The target was the LPS-assembly lipoprotein LptE from unclassified Nitrospinota, possibly a single domain of it.

Target sequence: MSFFTRCLLLIAHCSLLFTACGYNLVGRGASLQPHIKTISIPIFQNKSGEPNIEFEITNRIRDGFIEDGRLKMMGDGDSDLILNGEIIRYSLKPVAFDSRDNATEYWVEIGVMIKLEDRAKDNVILQQELYTKWDYKVSQSVTETDIQRLEAIRQAGKKLAQEIVNIVIEGF

Starting nanobody, numbered sequentially along the chain: QVQLQESGGGLVQPGGSLRLSCAASGTILASRDMGWYRQAPGKERELVASIDSNGGKDYAESVEGRFTISRDNVKNTLYLQMNSLKPEDTAMYYCRDINGISWGQGTQVTVSS

Predicted starting complex, target first:
């Protein structure tokens, strides 16, 4: 059974529970209002202390909305929704130790504060903190370990993006 | 200095429950990121559960939904509630300031088949 066929079956089951009209809309109560078609996502403010993480996190979130496709991504200017964010936490947590008490695995933890506004109504739709994590292993070299850490940041950002897209698209 | 004393381990049947305690002196647990680690024979010590200074909790995938970490700030004590225990949970359990440098003696949990 193909991936496409599995996606179609899931859409059909959701529509049996909640009948809402609109292309690419699944599983909704008071989800996206008909006039909301566009979103803008400025670069998140970085309050975490880890340099350049805001570009990676913001781009992963933008990619999440582009892949979802129900809202058109807009640059600066006139969009129906604006999603502002702050990166409020970046930390490394050792999660495994070898017999010499050296850390062999870490979690990268990333926290954001997001604020979603409806520009036409000039009101805040939601504001909340979200936290996510992704693991990486320590390797033989410092350089390769840093590459693993950067990849974990990217993966954490993708996971965070999936959650944010769900909240925005389905949490209306 | 900081001293951590684990207790509450024992022998239990599969499906049973135990509550581990970690009494602390020389530090205030509420201000620290704390964790429970375990070490089975021949394996690395691995994080089981953590609680940060803001009360945020995280769990290893193997124990999520079965174990609960908590902290009593009045007693300065860290807890691990372990439910639906399985033989693979058999290990020496340690509490630790995640960013600290020392380990306690641990407490043995044995889940017999």
């Amino acid at each position: 059974m193909s991936f496409f066929t599995r996606c179609l079956l899931l859409i059909a089951h959701c529509s049996l529970l909640f009948t809402a009209c609109g292309y690419n809309l699944v599983g909704r109560g008071a989800s996206l209002q008909p006039h909301i078609k566009t979103i803008s996502i400025p670069i998140f403010q970085n309050k975490s202390g880890e340099p350049n993480i805001e570009f990676e996190i913001t781009n992963r979130i933008r990619d999440g909305f582009i892949e979802d496709g129900r809202l058109k991504m807009m640059g600066d200017g006139d969009s129906d929704l604006i999603l502002n964010g702050e990166i409020i936490r970046y930390s490394l947590k050792p999660v495994a130790f070898d017999s010499r008490d050296n850390a062999t695995e870490y979690w990268v933890e990333i926290g954001v504060m997001i604020k979603l506004e409806d520009r036409a109504k000039d009101n805040v739709i939601l504001q909340q903190e979200l936290y996510t994590k992704w693991d990486y292993k320590v390797s033989q070299s410092v350089t390769e370990t840093d590459i693993q850490r950067l990849e974990a940041i990217r993966q954490a950002g993708k996971k965070l993006a999936q959650e944010i897209v769900n909240i925005v698209i389905e949490g209306f | 200095q900081v001293q951590l004393q684990e207790s509450g381990g024992g022998l239990v049947q599969p499906g049973g429950s135990l509550r581990l305690s970690c009494a602390a002196s020389g530090t205030i647990l509420a201000s620290r990121d704390m964790g429970w680690y375990r070490q089975a024979p021949g394996k690395e010590r691995e994080l089981v559960a953590s609680i940060d200074s803001n009360g945020g909790k995280d769990y290893a995938e193997s124990v999520e939904g079965r174990f609960t970490i908590s902290r009593d700030n009045v007693k300065n004590t860290l807890y691990l509630q372990m439910n639906s225990l399985k033989p693979e949970d058999t290990a020496m359990y340690y509490c630790r300031d995640i960013n600290g440098i020392s380990w306690g003696q641990g407490t043995q949990v044995t889940v017999s088949s």

All structures and binding changes described here were predicted computationally, and none was measured in the laboratory.

The opening round introduced p.Ile101Lys, which was predicted to bind better and became the incumbent. Both old and new CDR3 side chains only grazed the target's Asp101. A positive charge near this carboxylate may have helped, although no salt bridge appeared.

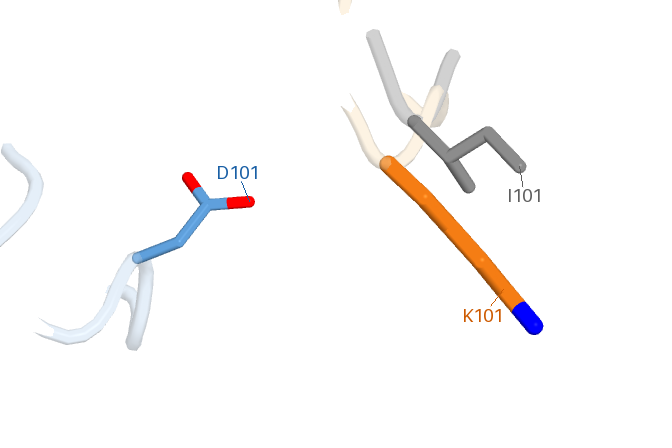
The binder's p.Ile101Lys beside target Asp101, with the old side chain gray, the new one orange and the target blue. In every panel, a dashed line is a polar contact in that particular model; only those that persist from model to model count as bonds in the text.

The combination p.Asp58Phe + p.Lys101Asn + p.Ser102Thr was predicted to be strongly deleterious and was discarded. No reliable binding mode emerged. In CDR2, Asp58 had paired with the target's Lys93 and rested against its Trp107. Phenylalanine could not form that ion pair, but the other mutations might also have contributed.

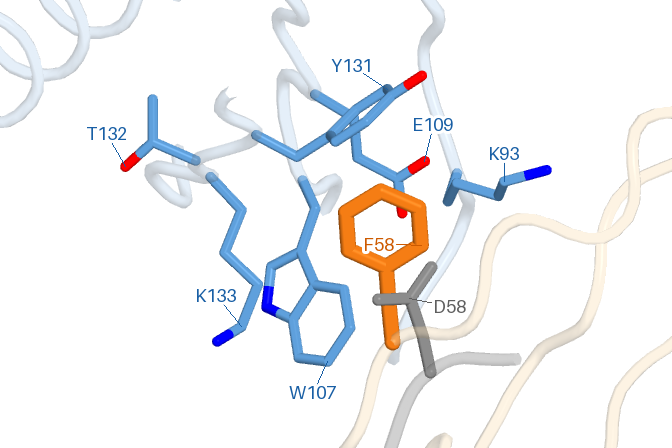
The binder's p.Asp58Phe with target Lys93, Trp107, Glu109 and Lys133.

With p.Asp58Gln + p.Arg96Val, the nanobody was predicted to bind worse, so the incumbent stayed. Gln58 still lay against target Trp107 but gave up the salt bridge to Lys93. In CDR3, Arg96 had contacted the target's Phe97 and paired with its Asp101, whereas the short, neutral valine did neither. The binder shifted, and its Glu44 lost hold of target Thr104.

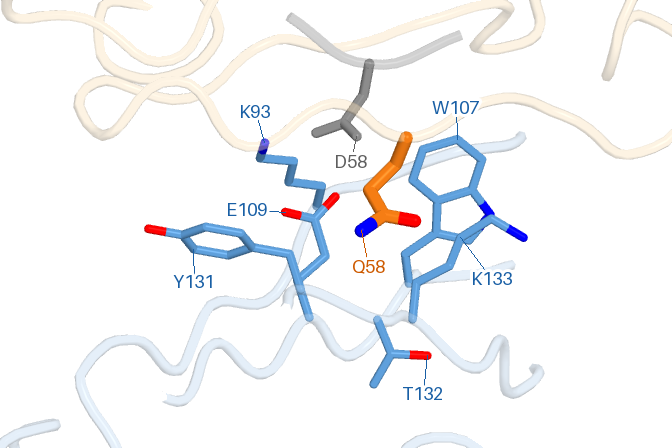
The binder's p.Asp58Gln amid target Lys93, Trp107, Glu109 and Lys133.

Next, p.Asp58Glu + p.Tyr59Asn was predicted to be deleterious and was dropped. The longer acid paired with target Lys133 instead of Lys93, while neighboring position 59 lost its backbone hydrogen bond to Lys133. Preserving the negative charge did not suffice in this combination.

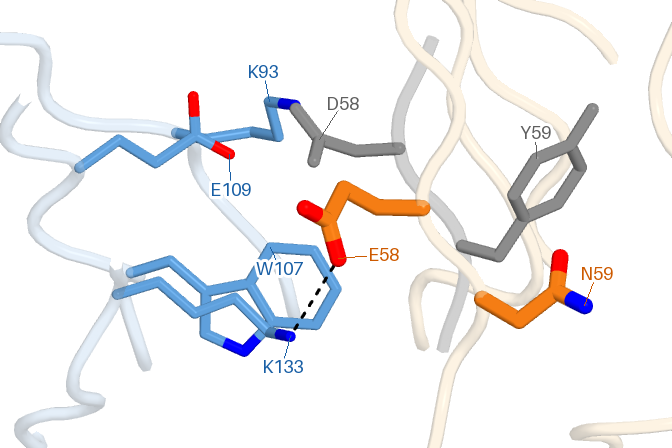
The binder's p.Asp58Glu + p.Tyr59Asn near target Lys93, Trp107 and Lys133.

The CDR3 pair p.Ile98Val + p.Ser102Asn was predicted to bind worse and was rejected. Ile98 had leaned on the target's Lys93 and Pro94, but valine, one carbon smaller, reached only Pro94. The binder's Leu47 also parted from Lys93. Since position 102 made no lasting contact, poorer packing was the likelier cause.

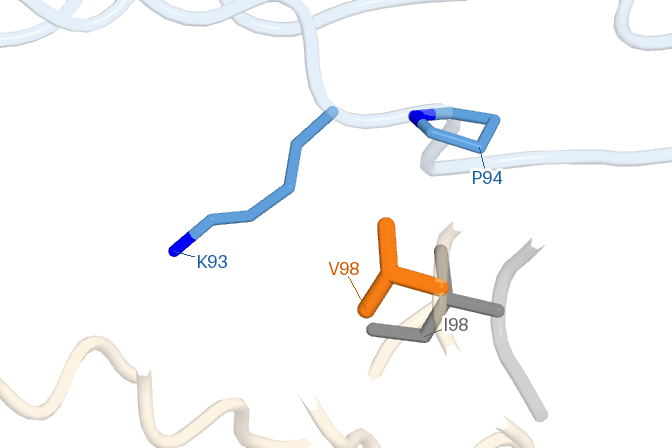
The binder's p.Ile98Val with target Lys93 and Pro94.

Round six brought p.Ser31Glu + p.Gly56Phe, which was predicted to be beneficial and was carried forward. Position 31, in CDR1, stayed off the target. Where glycine had offered no side chain, Phe56 in CDR2 lay against the target's Arg89 and Tyr131. An aromatic ring suits both a flat guanidinium group and another ring, which plausibly explained the gain. The binder's Asp58 meanwhile traded its Lys93 salt bridge for contact with Lys133.

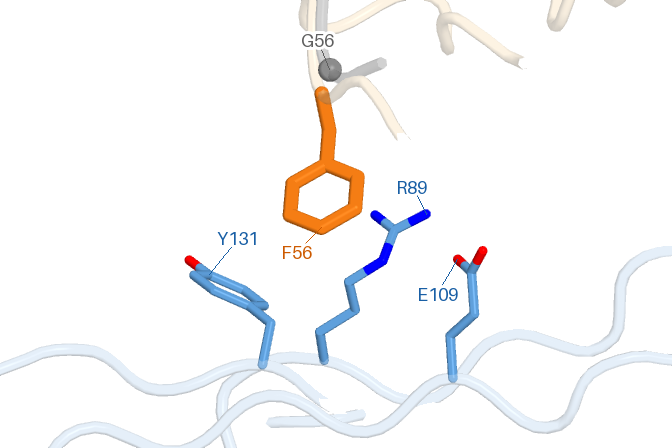
The binder's p.Gly56Phe with target Arg89, Glu109 and Tyr131.

A variant carrying p.Ser50Arg + p.Lys101Arg was predicted to bind far worse and was set aside. It could not be docked with confidence. The small Ser50 of CDR2 had hydrogen-bonded to target Lys93, so a bulky cation there probably brought crowding and repulsion. The exchange at position 101 was chemically much milder.

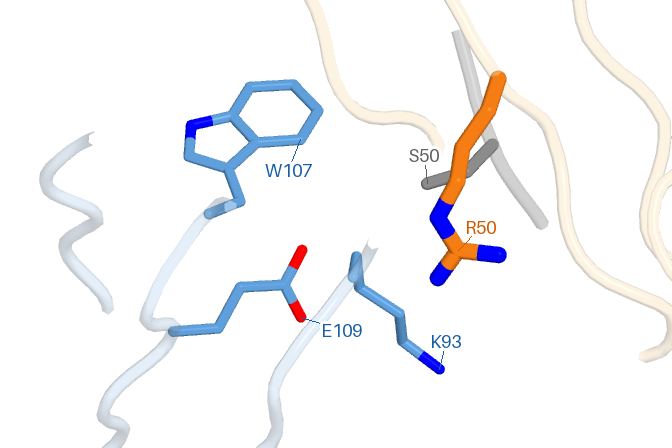
The binder's p.Ser50Arg near target Lys93, Trp107 and Glu109.

The pair p.Leu29Ile + p.Lys57Ile was predicted to bind better and joined the incumbent. Neither position, in CDR1 and CDR2 respectively, touched the target steadily before or after, so the contacts left this result unexplained.

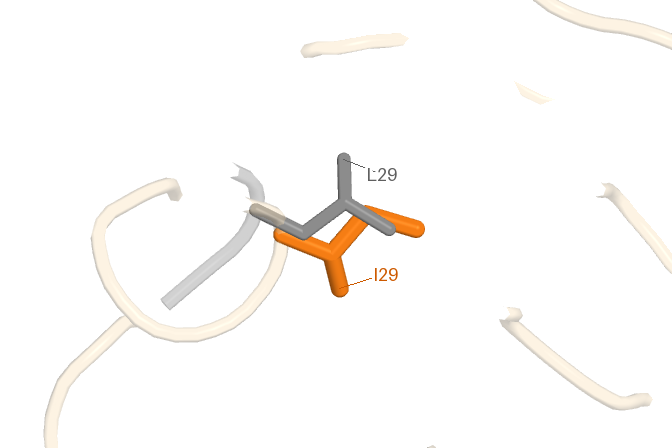
The binder's p.Leu29Ile, with no target residue near enough to draw.

In round nine, p.Phe56Val + p.Arg96Trp was predicted to be strongly deleterious, and the incumbent stood. Val56 reached neither Arg89 nor Tyr131 of the target, and Trp96 merely brushed the Phe97 against which arginine had rested. Separate parts of the interface thus thinned together, which may account for the size of the loss.

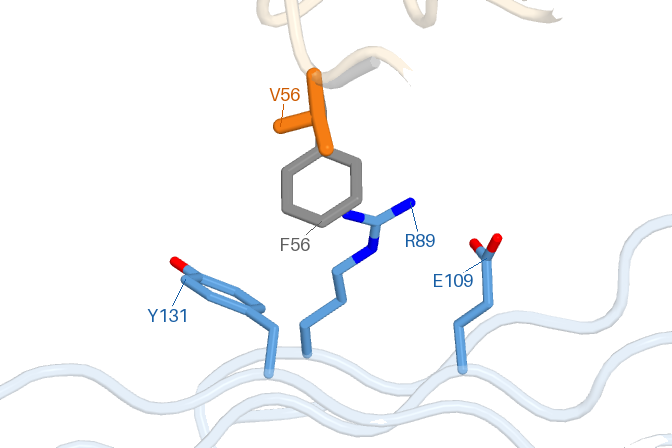
The binder's p.Phe56Val with target Arg89, Glu109 and Tyr131.

The triple mutant p.Ser50Thr + p.Phe56Thr + p.Arg96His was predicted to bind worse and was not kept. Thr50 preserved the hydrogen bond to target Lys93, although the binder's Leu47 and Ile98 no longer packed against that lysine. Thr56 lost the ring's contacts, and His96 scarcely met target Phe97, echoing the previous round.

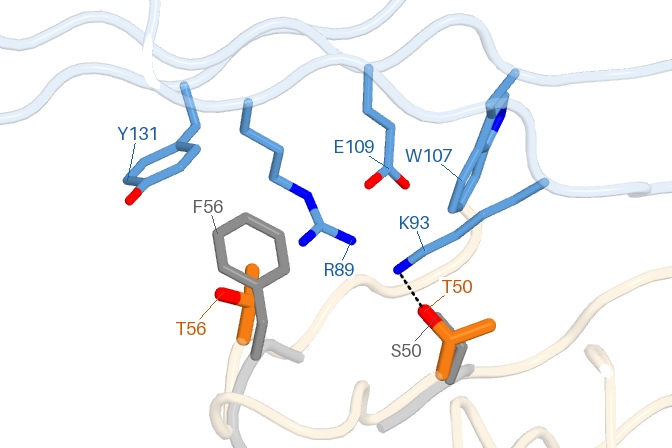
The binder's p.Ser50Thr + p.Phe56Thr near target Arg89, Lys93 and Tyr131.

Then came p.Ile28Thr + p.Asn54Asp + p.Asn99Asp, which was predicted to be beneficial and was adopted. Positions 28 and 99 remained clear of the target. In CDR2, Asn54 had made no stable contact, but the similarly sized Asp54 formed a salt bridge with target Arg89. The binder's Asp52 gained another with Lys93, despite nearing the target's acidic Glu109. Better charge pairing was the probable source of the gain, though no mutation was tested alone.

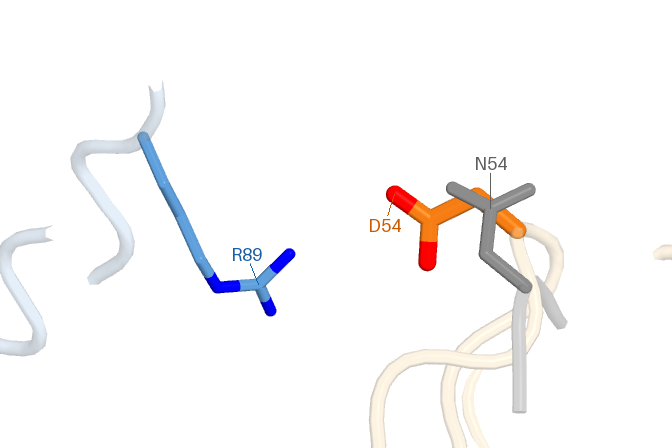
The binder's p.Asn54Asp beside target Arg89.

For p.Asp54Tyr + p.Phe56Gln, the prediction was worse binding, and the incumbent remained. Tyr54 lay against target Arg89 without pairing with its charge, while Gln56 hydrogen-bonded to Arg89 and still touched Tyr131. The salt bridge to target Lys93 passed from Asp52 to Asp58. The new contacts apparently did not make up for the original acid and ring.

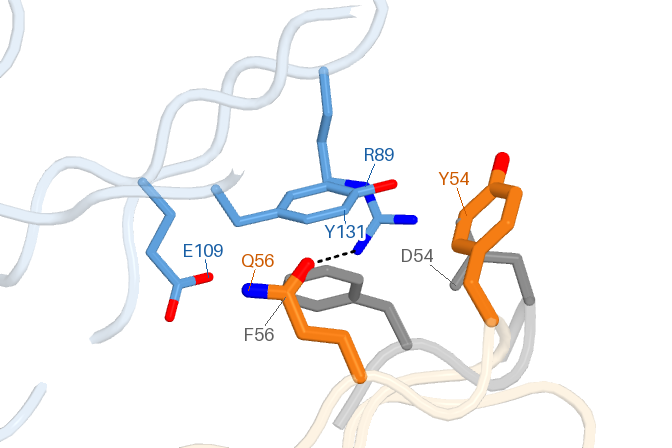
The binder's p.Asp54Tyr + p.Phe56Gln with target Arg89, Glu109 and Tyr131.

On its own, p.Asp52His was predicted to be deleterious and was rejected. Aspartate had bridged the target's Arg89 and Lys93, whereas histidine only skimmed Arg89. The binder's Glu44 also lost contact with target Asp98. This single mutation suggested that the acid's salt bridges outweighed any repulsion from target Glu109.

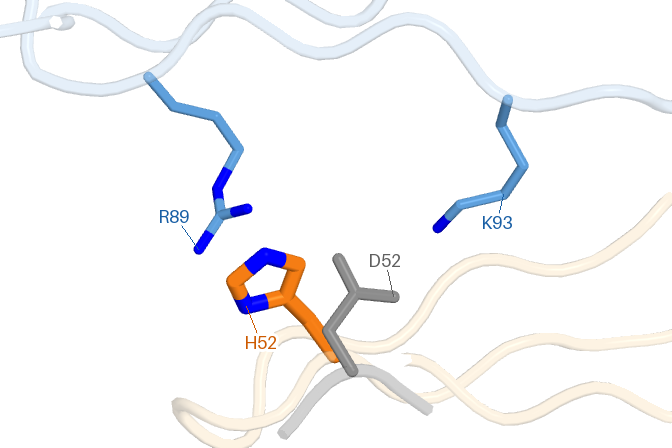
The binder's p.Asp52His with target Arg89 and Lys93.

The hydrophobic pair p.Asp52Ile + p.Phe56Leu was predicted to bind worse and was discarded. Ile52 made only glancing contact with the target's Arg89 and Lys93, and Leu56 kept Tyr131 but lost Arg89. Nonpolar bulk seemed a poor substitute for the charge and flat ring that had engaged this arginine.

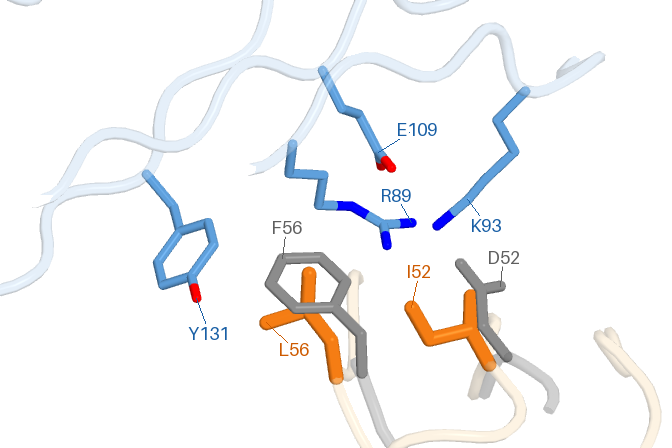
The binder's p.Asp52Ile + p.Phe56Leu among target Arg89, Lys93 and Tyr131.

Combining p.Asp54Tyr + p.Ile98Trp was predicted to be strongly deleterious, leaving the incumbent in place. This time Tyr54 had no steady hold on target Arg89, and the binder's Asp52 again lost its bridge to Lys93. Trp98 touched the same Lys93 and Pro94 as isoleucine had. Its bulk may have compounded the lost ion pairs, but the contacts did not show how.

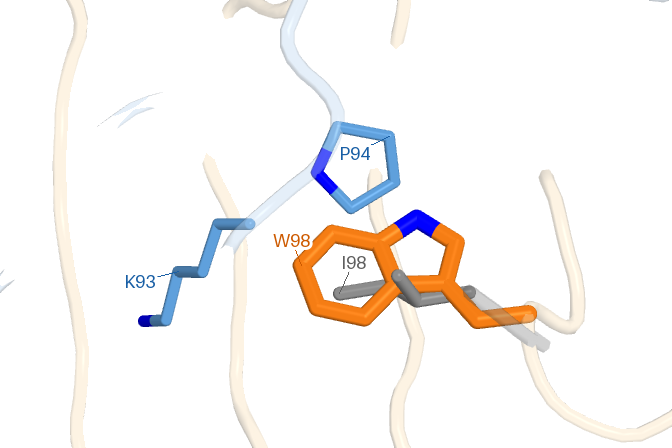
The binder's p.Ile98Trp with target Lys93 and Pro94.

The pair p.Tyr59Glu + p.Lys101Arg was predicted to be neutral and was not adopted. Position 59 lost its backbone hydrogen bond to target Lys133, while the binder's Asp58 moved from Lys133 to a salt bridge with Lys93, perhaps in compensation. Arg101, like lysine, just grazed target Asp101. Its apparent tolerance here pointed to Arg50 as the problem in round seven.

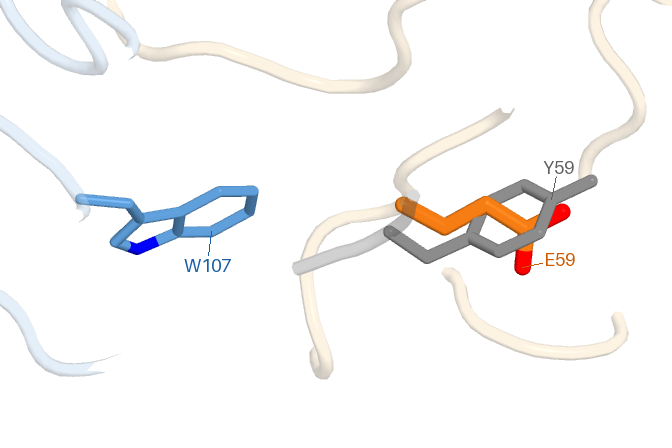
The binder's p.Tyr59Glu near target Trp107.

The best design overall carried p.Ile28Thr + p.Leu29Ile + p.Ser31Glu + p.Asn54Asp + p.Gly56Phe + p.Lys57Ile + p.Asn99Asp + p.Ile101Lys. It had a confidently modelled interface and was predicted to bind far better than the starting nanobody.

Its sequence was: QVQLQESGGGLVQPGGSLRLSCAASGTTIAERDMGWYRQAPGKERELVASIDSDGFIDYAESVEGRFTISRDNVKNTLYLQMNSLKPEDTAMYYCRDIDGKSWGQGTQVTVSS

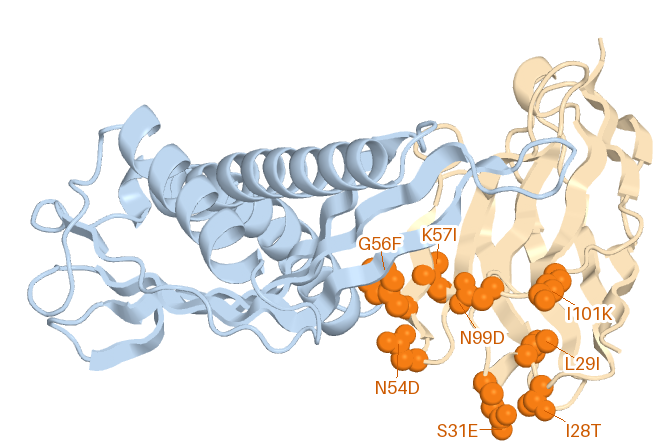
The final complex, with the target pale blue, the binder pale orange and side chains that differ from the start as orange spheres.

Much of the modelled interface rested on framework residues that were never varied. The binder's Arg45 and Leu47 made backbone hydrogen bonds with the target strand at Phe97 and Val95, while its Tyr37, Glu44 and Trp103 gathered around Phe97.

Beyond this base, the predictions favored a CDR2 matched to the target's basic residues: aspartates at 52 and 54 facing Arg89, the former also reaching Lys93, and an aspartate at 58 near Lys93 and Lys133. They also favored phenylalanine at 56 against target Arg89 and Tyr131, and a small hydroxyl side chain at 50 for Lys93. In CDR3, they favored Arg96 beside target Phe97 and Asp101, Ile98 against Lys93 and Pro94, and a basic residue at 101. Although most of the evidence came from combined mutations, the predictions argued against removing the CDR2 acids, replacing the ring at 56 or the arginine at 96, resizing position 98, or placing a large cation at 50.